Target, the thiosulfate sulfurtransferase GlpE from Alphaproteobacteria: MNLLARIFGGKPADPDDWVEAADLAALLKSKTPPVIVDVRGPGEFSGPVGHIASARNIPLNQFPNHIAKLVAEPRALVLVCHSDRRSAAAAKMLRRAGRTKVAVLRGGMMGWRT

Starting antibody Fv: VH: EVQLVESGGGLVQPGGSLRLSCAASEFTFSSYDMSWVRQAPGKGLEWVSVIGIEGNADYADSVKGRFTISRDNSKNTLYLQMNSLRAEDTGVYYCARDDDDTIAYWGQGTLVTVSS VL: DIQMTQSPSSLSASVGDRVTITCQASQDIINFFNWYQQKPGKAPKLLIFDATKLQTGVPSRFSASGSGTDFTFTISSLQPEDIATYYCHQDYSIPSTFGQGTRLEIK

The two are predicted to dock like this:
């Protein structure tokens, strides 16, 4: 079973699909890596904790302006923040707008090791 | 109930060093991000640093390069190594457990005085 | 950094009074906002999280409202044990920041 199917395998009653840091690291090295959206502020994105190299920075307070484009994104989406509170909020916005397949990096950048 | 007990505060000269400890009990220490917050005498609260469960750390600009947060999950202990101390670092230092980025539970604090 | 500005900086009121404290964030922080109580000589205590939600064990005379940039904290009927300094706090982004505090005294 591939990693995408394990992470995004449907669970009708679970509002959030979580991804662990080790699994996301493997996905980023795969032939079909997910789109990474980092919802931290720009100062955090450029800050000392760093960011995932391929990530797009869309701060949470600006996230509503990007929902339509992200709903239409054909690739798997993984949302990231400092821990996971802001990214979970962004995932909720996407699910309410009709995107059911979106995952959150558990523990965010504080739990990320490369 | 969550327990956080700070120690290691005291009087130190400018340019000196101190290491603060925070003993955690009554919760799974390794599952939570942990913070230090300080309060200068008669002043407000200032976030100092946070450490994640994997050891990634972040710092207030006022302490970057001088302070190092660390944790030892096998000892349920959070640390703050404070180097190159300045008079402006004087205050009570609180250990805190973060619940989903919210600074939810606080220790009693330990006093650090930086004075000639 | 996000600046949090509280008003007033100090307040004196009688037992039974309705007390209101406000806090303004320098940018939109949605509901990533908290209120803390710090009694003299004690550690801060979380009262309100997510802008409006009472922490477990907090009396119902405490309430809060707001989102975005403007937040309000209310004590519906002031009690003697409510003597404290109250801090607002944003945990929207690092560094998290506190307001300067509001010192509440009983007349």
């Amino acid at each position: 079973m591939n990693l995408l199917a394990r992470i995004f395998g449907g669970k009708p009653a679970d509002p959030d699909d979580w991804v662990e840091a080790a699994d996301l690291a493997a996905l980023l090295k795969s032939k079909t890596p997910p789109v990474i959206v980092d919802v931290r502020g720009p100062g955090e994105f450029s800050g000392p904790v760093g960011h995932i190299a391929s990530a797009r920075n869309i701060p949470l307070n600006q996230f509503p302006n990007h929902i339509a484009k992200l709903v239409a994104e054909p690739r798997a989406l993984v949302l990231v923040c400092h821990s996971d509170r802001r990214s979970a909020a962004a995932a909720k916005m996407l699910r309410r707008a009709g995107r059911t397949k979106v995952a959150v990096l558990r523990g965010g950048m504080m739990g990320w090791r490369t | 109930e969550v327990q956080l007990v700070e120690s290691g505060g005291g009087l130190v000269q400018p340019g000196g060093s101190l290491r603060l400890s925070c003993a955690a009990s009554e919760f799974t220490f390794s599952s939570y991000d942990m913070s230090w917050v300080r309060q200068a005498p008669g002043k407000g609260l200032e976030w100092v640093s946070v450490i994640g469960i994997e050891g990634n750390a972040d710092y207030a600009d006022s302490v970057k390069g001088r302070f190092t947060i660390s944790r030892d999950n096998s000892k349920n202990t959070l640390y703050l190594q404070m180097n190159s101390l300045r008079a402006e670092d004087t205050g009570v230092y609180y250990c805190a457990r973060d619940d989903d980025d919210t600074i939810a539970y606080w220790g009693q604090g330990t006093l650090v005085t930086v004075s000639s | 950094d996000i600046q949090m500005t509280q008003s007033p900086s100090s307040l004196s009121a009688s037992v039974g009074d309705r007390v209101t404290i406000t806090c303004q964030a320098s940018q939109d922080i949605i509901n990533f906002f908290n209120w803390y109580q710090q009694k003299p000589g004690k550690a801060p205590k979380l009262l309100i999280f997510d802008a409006t939600k009472l922490q477990t064990g907090v009396p119902s005379r405490f309430s809060a409202s707001g989102s975005g940039t403007d937040f309000t904290f209310t004590i519906s009927s002031l009690q003697p044990e409510d003597i404290a300094t109250y801090y607002c706090h944003q945990d929207y982004s690092i560094p998290s920041t506190f307001g300067q505090g509001t010192r509440l005294e009983i007349k």

The site combined helical residues of GlpE, including Glu44, Leu60, Asn61, Arg85 and Arg86, with loop segments at Pro48–Val49, His82–Asp84 and Met109–Arg113. Antibody residues are marked VH or VL and numbered sequentially along each chain; unmarked residues belong to the target.

All structures and effects on binding were predicted computationally, not measured. Each step mutated the best design so far, called the reference.

## Step 1: VH D58E+D100R

VH Asp58, in CDR-H2, rested on Val49. VH Asp100, in CDR-H3, packed against Arg85 and hydrogen-bonded to it through its backbone, while lying near the like charge of Asp84. With D58E+D100R the modelled interface improved greatly, and this design became the reference. VH Arg100 kept the Arg85 contacts and gained a salt bridge to Asp84 and a hydrogen bond to its backbone, while VH Glu58 also reached Pro48. Turning repulsion into attraction probably helped, although this step alone could not separate the mutations.

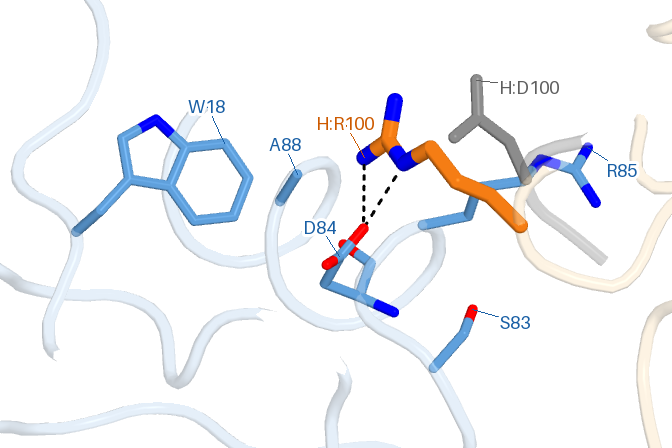
VH D100R beside Ser83, Asp84 and Arg85, with the old side chain gray, the new one orange and the target's residues blue. These views use one predicted model apiece and draw its polar contacts as dashes; the text follows the consensus of the predictions, so the two can differ.

## Step 2: VH E54V

VH Glu54, in CDR-H2, lay against Gly111. E54V improved the modelled interface and was carried forward. The valine packed on both Gly111 and Arg113, although VH Asn56 lost a hydrogen bond to the Met110 backbone. A compact nonpolar group may suit the exposed surface at a glycine better than a carboxylate, which is costly to strip of water.

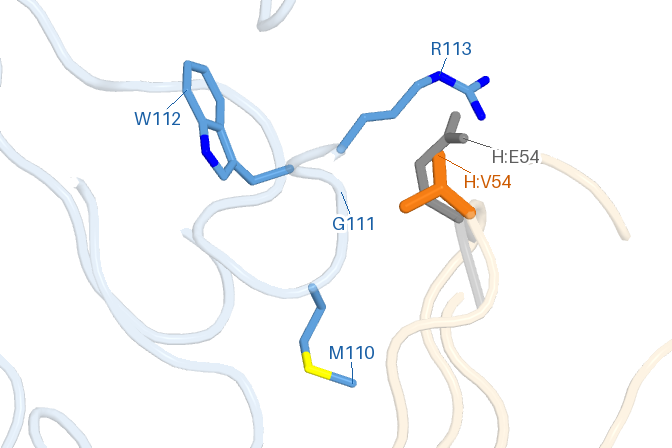
VH E54V near Gly111 and Arg113.

## Step 3: VH D101W + VL Q27V

VH Asp101, in CDR-H3, hydrogen-bonded to His82 and Ser83, whereas VL Gln27, in CDR-L1, only grazed Asn61. When they became tryptophan and valine, the modelled interface deteriorated sharply. No reliable pose emerged. A bulky indole in a small polar site was the likelier cause, but neither mutation was tested alone.

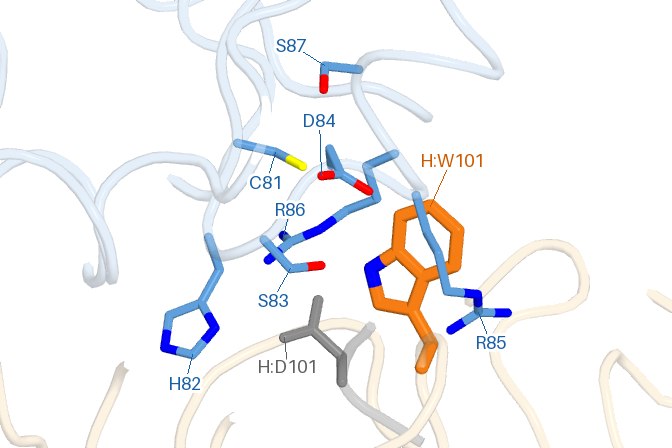
VH D101W overlaid on the reference pose, near His82 and Ser83.

## Step 4: VL I94L

VL Ile94, in CDR-L3, packed on Glu44 and His82, with a backbone hydrogen bond to Glu44. The modelled interface deteriorated on changing it to leucine. The new residue kept the hydrogen bond and the His82 contact but no longer packed on Glu44. VL Ser93 gained a hydrogen bond to Glu44, while VH Asp101 lost its bond to His82. Since these side chains are isomers, the position of the branch apparently mattered.

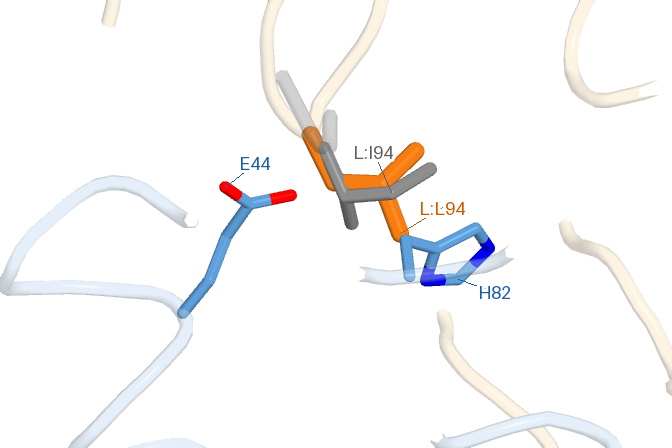
VL I94L beside Glu44 and His82.

## Step 5: VH G52N+I53S

In CDR-H2, VH Gly52 and VH Ile53 brushed Met110, the latter also skimming Gly111. G52N+I53S caused a large deterioration in the modelled interface. VH Asn52 packed on Met110, but VH Ser53 made no stable contact. VH Asn56 traded its hydrogen bonds to the Met109 and Trp112 backbones for one to Met110, and VH Val54 left Gly111. The pair seemed to have shifted the loop.

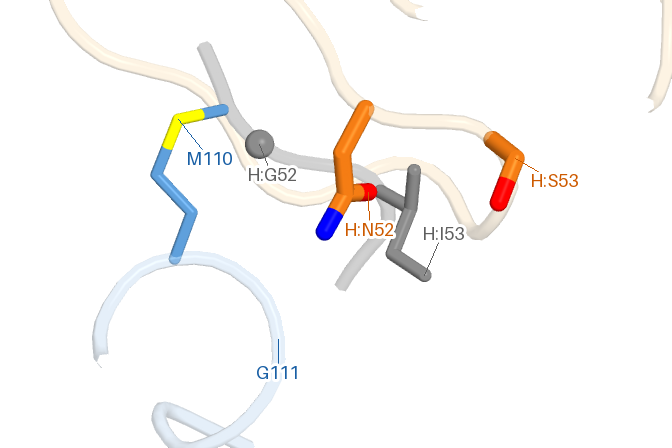
VH G52N+I53S next to Met110 and Gly111.

## Step 6: VH D101K

D101K reversed the charge of the VH aspartate that hydrogen-bonded to His82 and Ser83. The modelled interface deteriorated. The lysine packed on His82 without those bonds and approached the positive Arg86, while VL Tyr92 lost a hydrogen bond to Asn61. This site appeared to prefer a short, acidic hydrogen-bond acceptor.

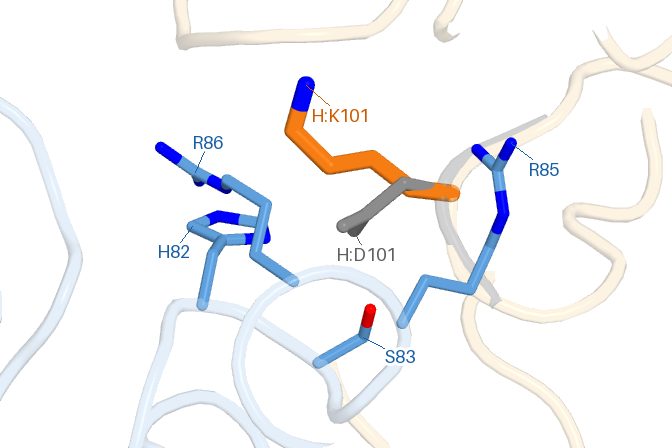
VH D101K near His82, Ser83 and Arg86.

## Step 7: VL F32Y

VL Phe32, in CDR-L1, packed against Leu60, Arg85 and Arg86. F32Y added only a hydroxyl, and the modelled interface deteriorated. The tyrosine touched the same residues, so the contacts offered no clear explanation. The hydroxyl may have been partly buried without a partner.

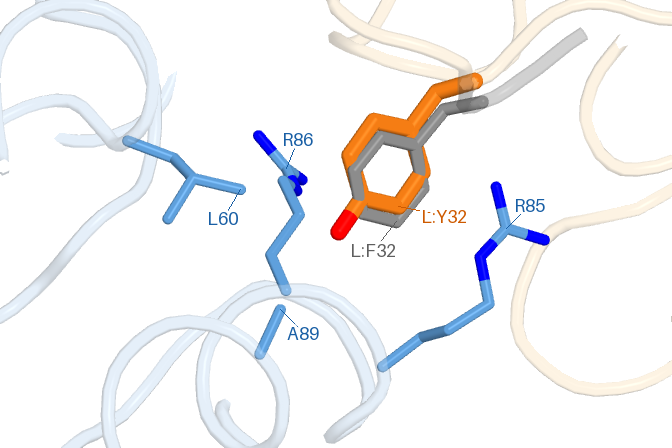
VL F32Y against Leu60, Arg85 and Arg86.

## Step 8: VH G52P + VL S93T

VH Gly52, at the edge of Met110, became proline, and VL Ser93, a CDR-L3 residue in light contact with Glu44 and Arg86, became threonine. A severe deterioration of the modelled interface followed, leaving no dependable pose. Proline restricts the backbone far more than glycine and may have distorted CDR-H2, though the threonine could have contributed.

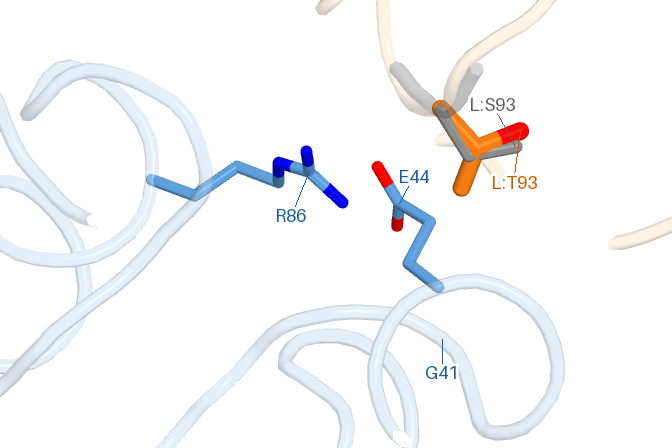
VL S93T near Gly41, Glu44 and Arg86.

## Step 9: VH R100W+D101T

R100W+D101T replaced both the VH arginine paired with Asp84 and the VH aspartate bonded to His82 and Ser83. The modelled interface deteriorated greatly, and the antibody could not be placed with confidence. Neither new side chain was charged, so CDR-H3 had presumably lost its match to this polar patch.

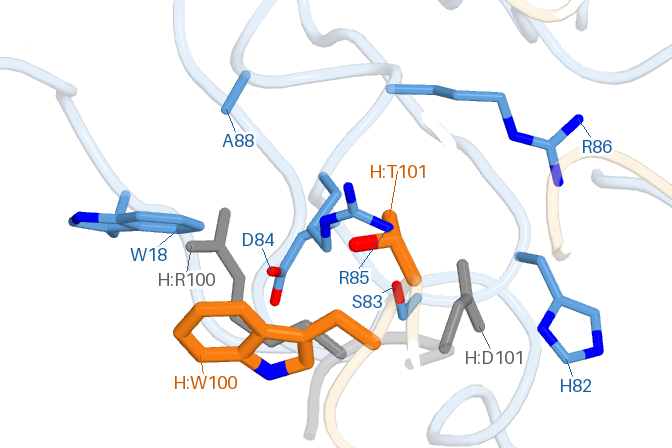
VH R100W+D101T overlaid on the reference pose, along His82 to Arg86.

## Step 10: VH R100G

VH Arg100, which bridged to Asp84 and packed on Arg85, was reduced to glycine. Here too the modelled interface deteriorated sharply, with no trustworthy pose. The loss could arise without any added bulk, suggesting that the arginine side chain was itself important, although glycine may also have loosened the loop.

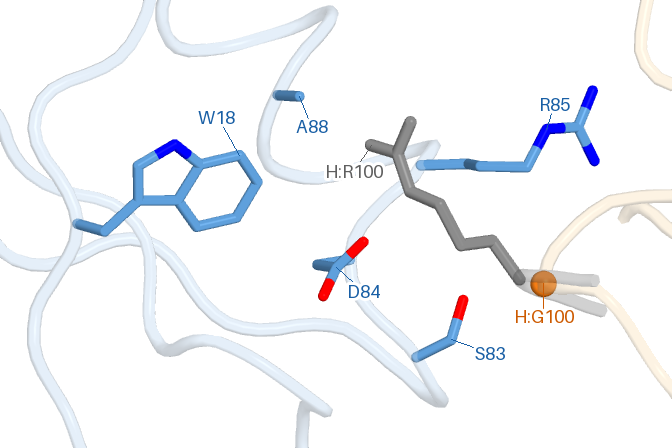
VH R100G overlaid on the reference pose, near Asp84 and Arg85.

## Step 11: VL D50W+S93H

VL Asp50, in CDR-L2, formed a salt bridge with Arg85, while VL Ser93 skimmed Glu44 and Arg86. Under D50W+S93H the modelled interface deteriorated. The tryptophan packed on Arg85 and the histidine on Gly41 and Glu44, but VL Asp28 and VL Ile30 lost hold of Asn61. The new packing probably failed to repay these losses and the missing salt bridge.

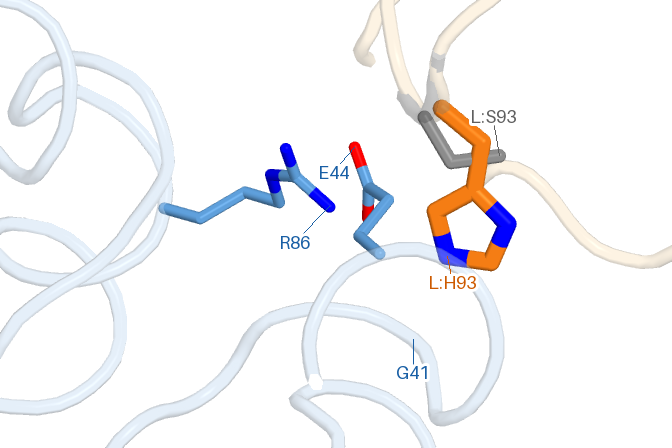
VL S93H beside Gly41, Glu44 and Arg86.

## Step 12: VH R100D

R100D returned VH Arg100, the partner of Asp84, to the starting aspartate, leaving VH Glu58 in place. The modelled interface deteriorated greatly. The aspartate still packed on Arg85 but again faced the negative Asp84, and VH Asp101 lost its hydrogen bond to His82. This reversal isolated the arginine's value and pointed to charge pairing as a main source of the gain in step 1.

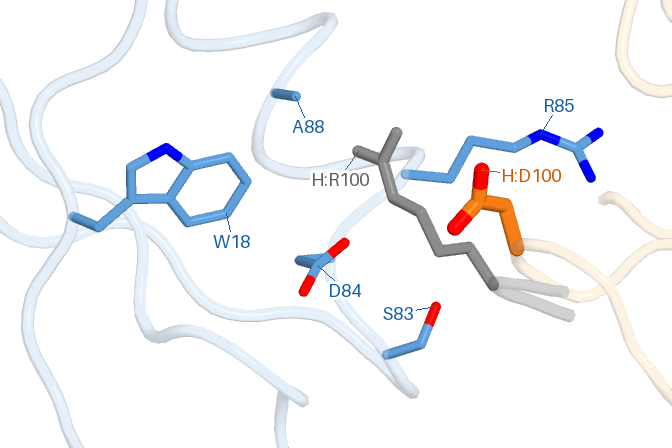
VH R100D beside Asp84 and Arg85.

## Step 13: VL S93V

VL Ser93, in marginal contact with Glu44 and Arg86, was changed to valine. The modelled interface was essentially unchanged, and the reference was retained. Valine packed on Glu44, evidently to little advantage. Its similarity in shape to threonine also made the proline the stronger suspect in step 8.

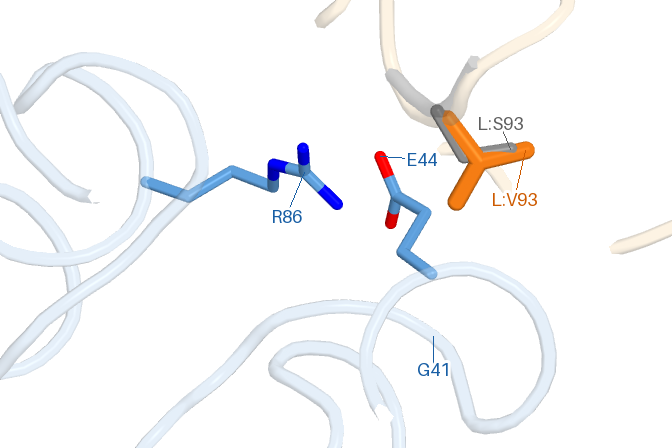
VL S93V near Gly41, Glu44 and Arg86.

## Step 14: VH D33A + VL S93L

VH Asp33, in CDR-H1, scarcely reached Met110. It became alanine, and VL Ser93, beside Glu44 and Arg86, became leucine. The modelled interface held about level, so neither was kept. The alanine had no lasting contact and the leucine only faint ones. New hydrogen bonds from VH Ile53 to Met110 and VH Glu58 to His82 may have offset those lost at Trp112, Asp84 and Asn61.

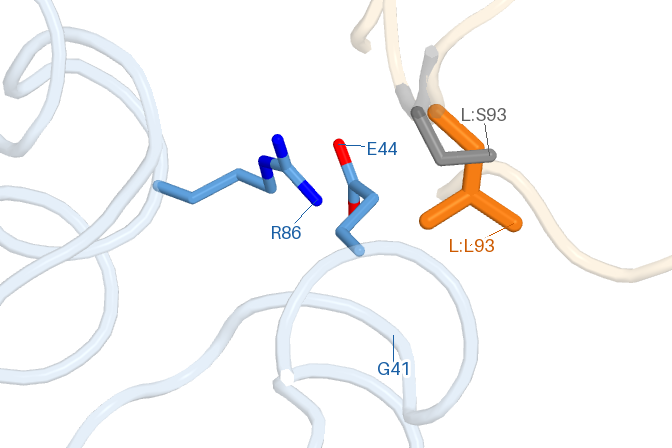
VL S93L near Gly41, Glu44 and Arg86.

## Step 15: VH I53R

VH Ile53 lightly touched Met110 and Gly111. I53R made no appreciable difference to the modelled interface and was not adopted. The arginine grazed those residues and Gly107 but formed no salt bridge, consistent with a position on the rim of the site.

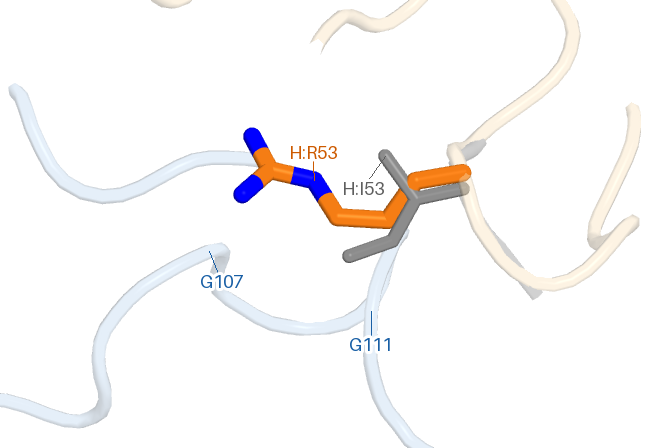
VH I53R near Gly107 and Gly111.

## Step 16: VH D33M + VL S93E

VH Asp33, on the fringe of Met110, became methionine, and VL Ser93, close to Glu44 and Arg86, became glutamate. The modelled interface improved, making this the new reference. VH Met33 packed on Met110, which also gained contact with VH Glu58 while losing it with VH Val50. VL Glu93 packed on Glu44 despite their like charges. Nonpolar packing between the methionines was a plausible source of the gain, but neither mutation was isolated.

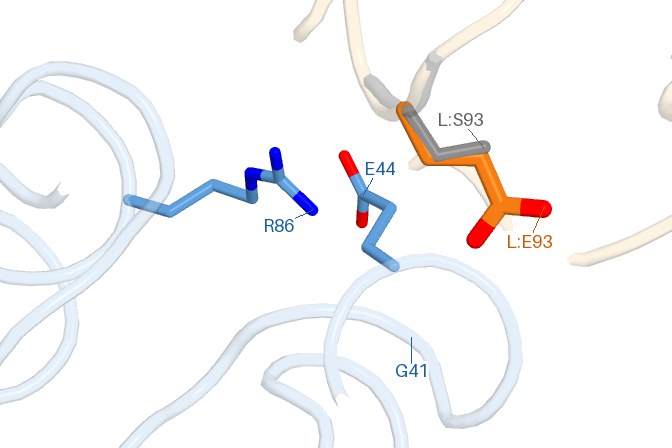
VL S93E beside Gly41, Glu44 and Arg86.

## Step 17: VH I51W+V54Y

In CDR-H2, VH Ile51 just reached Met110, and VH Val54 packed on Gly111 and Arg113. Enlarging both through I51W+V54Y made the modelled interface deteriorate. The aromatic residues touched the same partners, so the contacts did not reveal why. Their extra bulk may have strained the loop.

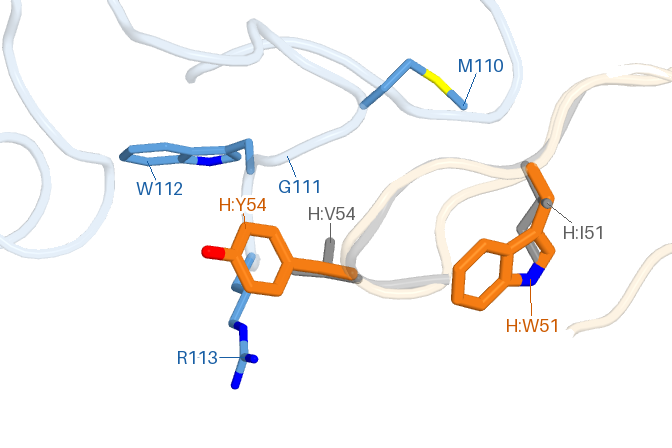
VH I51W+V54Y alongside Met110 to Arg113.

## What the target favored

The best design came from step 16 and carried VH D33M+E54V+D58E+D100R with VL S93E. Its interface was predicted with confidence and was greatly improved over the start.

Final Fv: VH: EVQLVESGGGLVQPGGSLRLSCAASEFTFSSYMMSWVRQAPGKGLEWVSVIGIVGNAEYADSVKGRFTISRDNSKNTLYLQMNSLRAEDTGVYYCARDDRDTIAYWGQGTLVTVSS VL: DIQMTQSPSSLSASVGDRVTITCQASQDIINFFNWYQQKPGKAPKLLIFDATKLQTGVPSRFSASGSGTDFTFTISSLQPEDIATYYCHQDYEIPSTFGQGTRLEIK

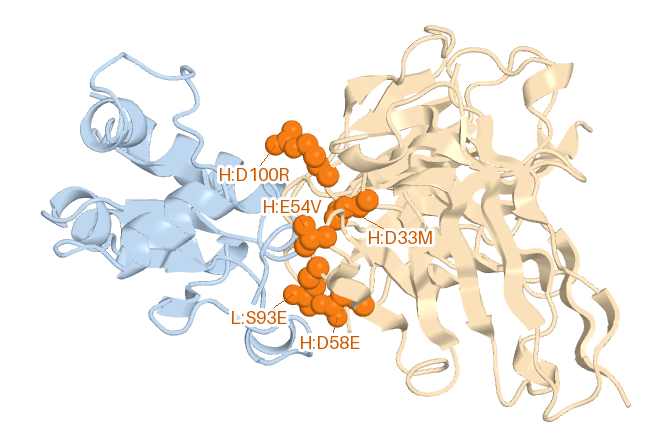
The final complex, with the target pale blue, the antibody pale orange and the side chains that differ from the start shown as orange spheres.

The predictions most clearly favored matching the charges from His82 to Arg86. This meant arginine at VH 100 opposite Asp84, and aspartate at VH 101 for hydrogen bonds to His82 and Ser83. Arg85 was held by salt bridges from VL Asp50 and VL Asp91 and a hydrogen bond from VH Thr102, though these were not tested singly.

Around this polar center, the models preferred phenylalanine at VL 32 against Leu60 and the arginines, isoleucine at VL 94 against His82, and a compact valine at VH 54 over Gly111. Methionine at VH 33 probably suited Met110. VH Asn56, bonded to the Met109 and Trp112 backbones, and VL Tyr92, spanning Leu60, Asn61 and Arg86, were never mutated but remained prominent contacts. VH 53 and VL 93 tolerated some variation.

The predictions argued against an acid or glycine at VH 100 and lysine at VH 101. Less certainly, because the mutations came in pairs, they disfavored replacing VH Gly52 or putting large aromatics into CDR-H2, CDR-H3 or VL 50.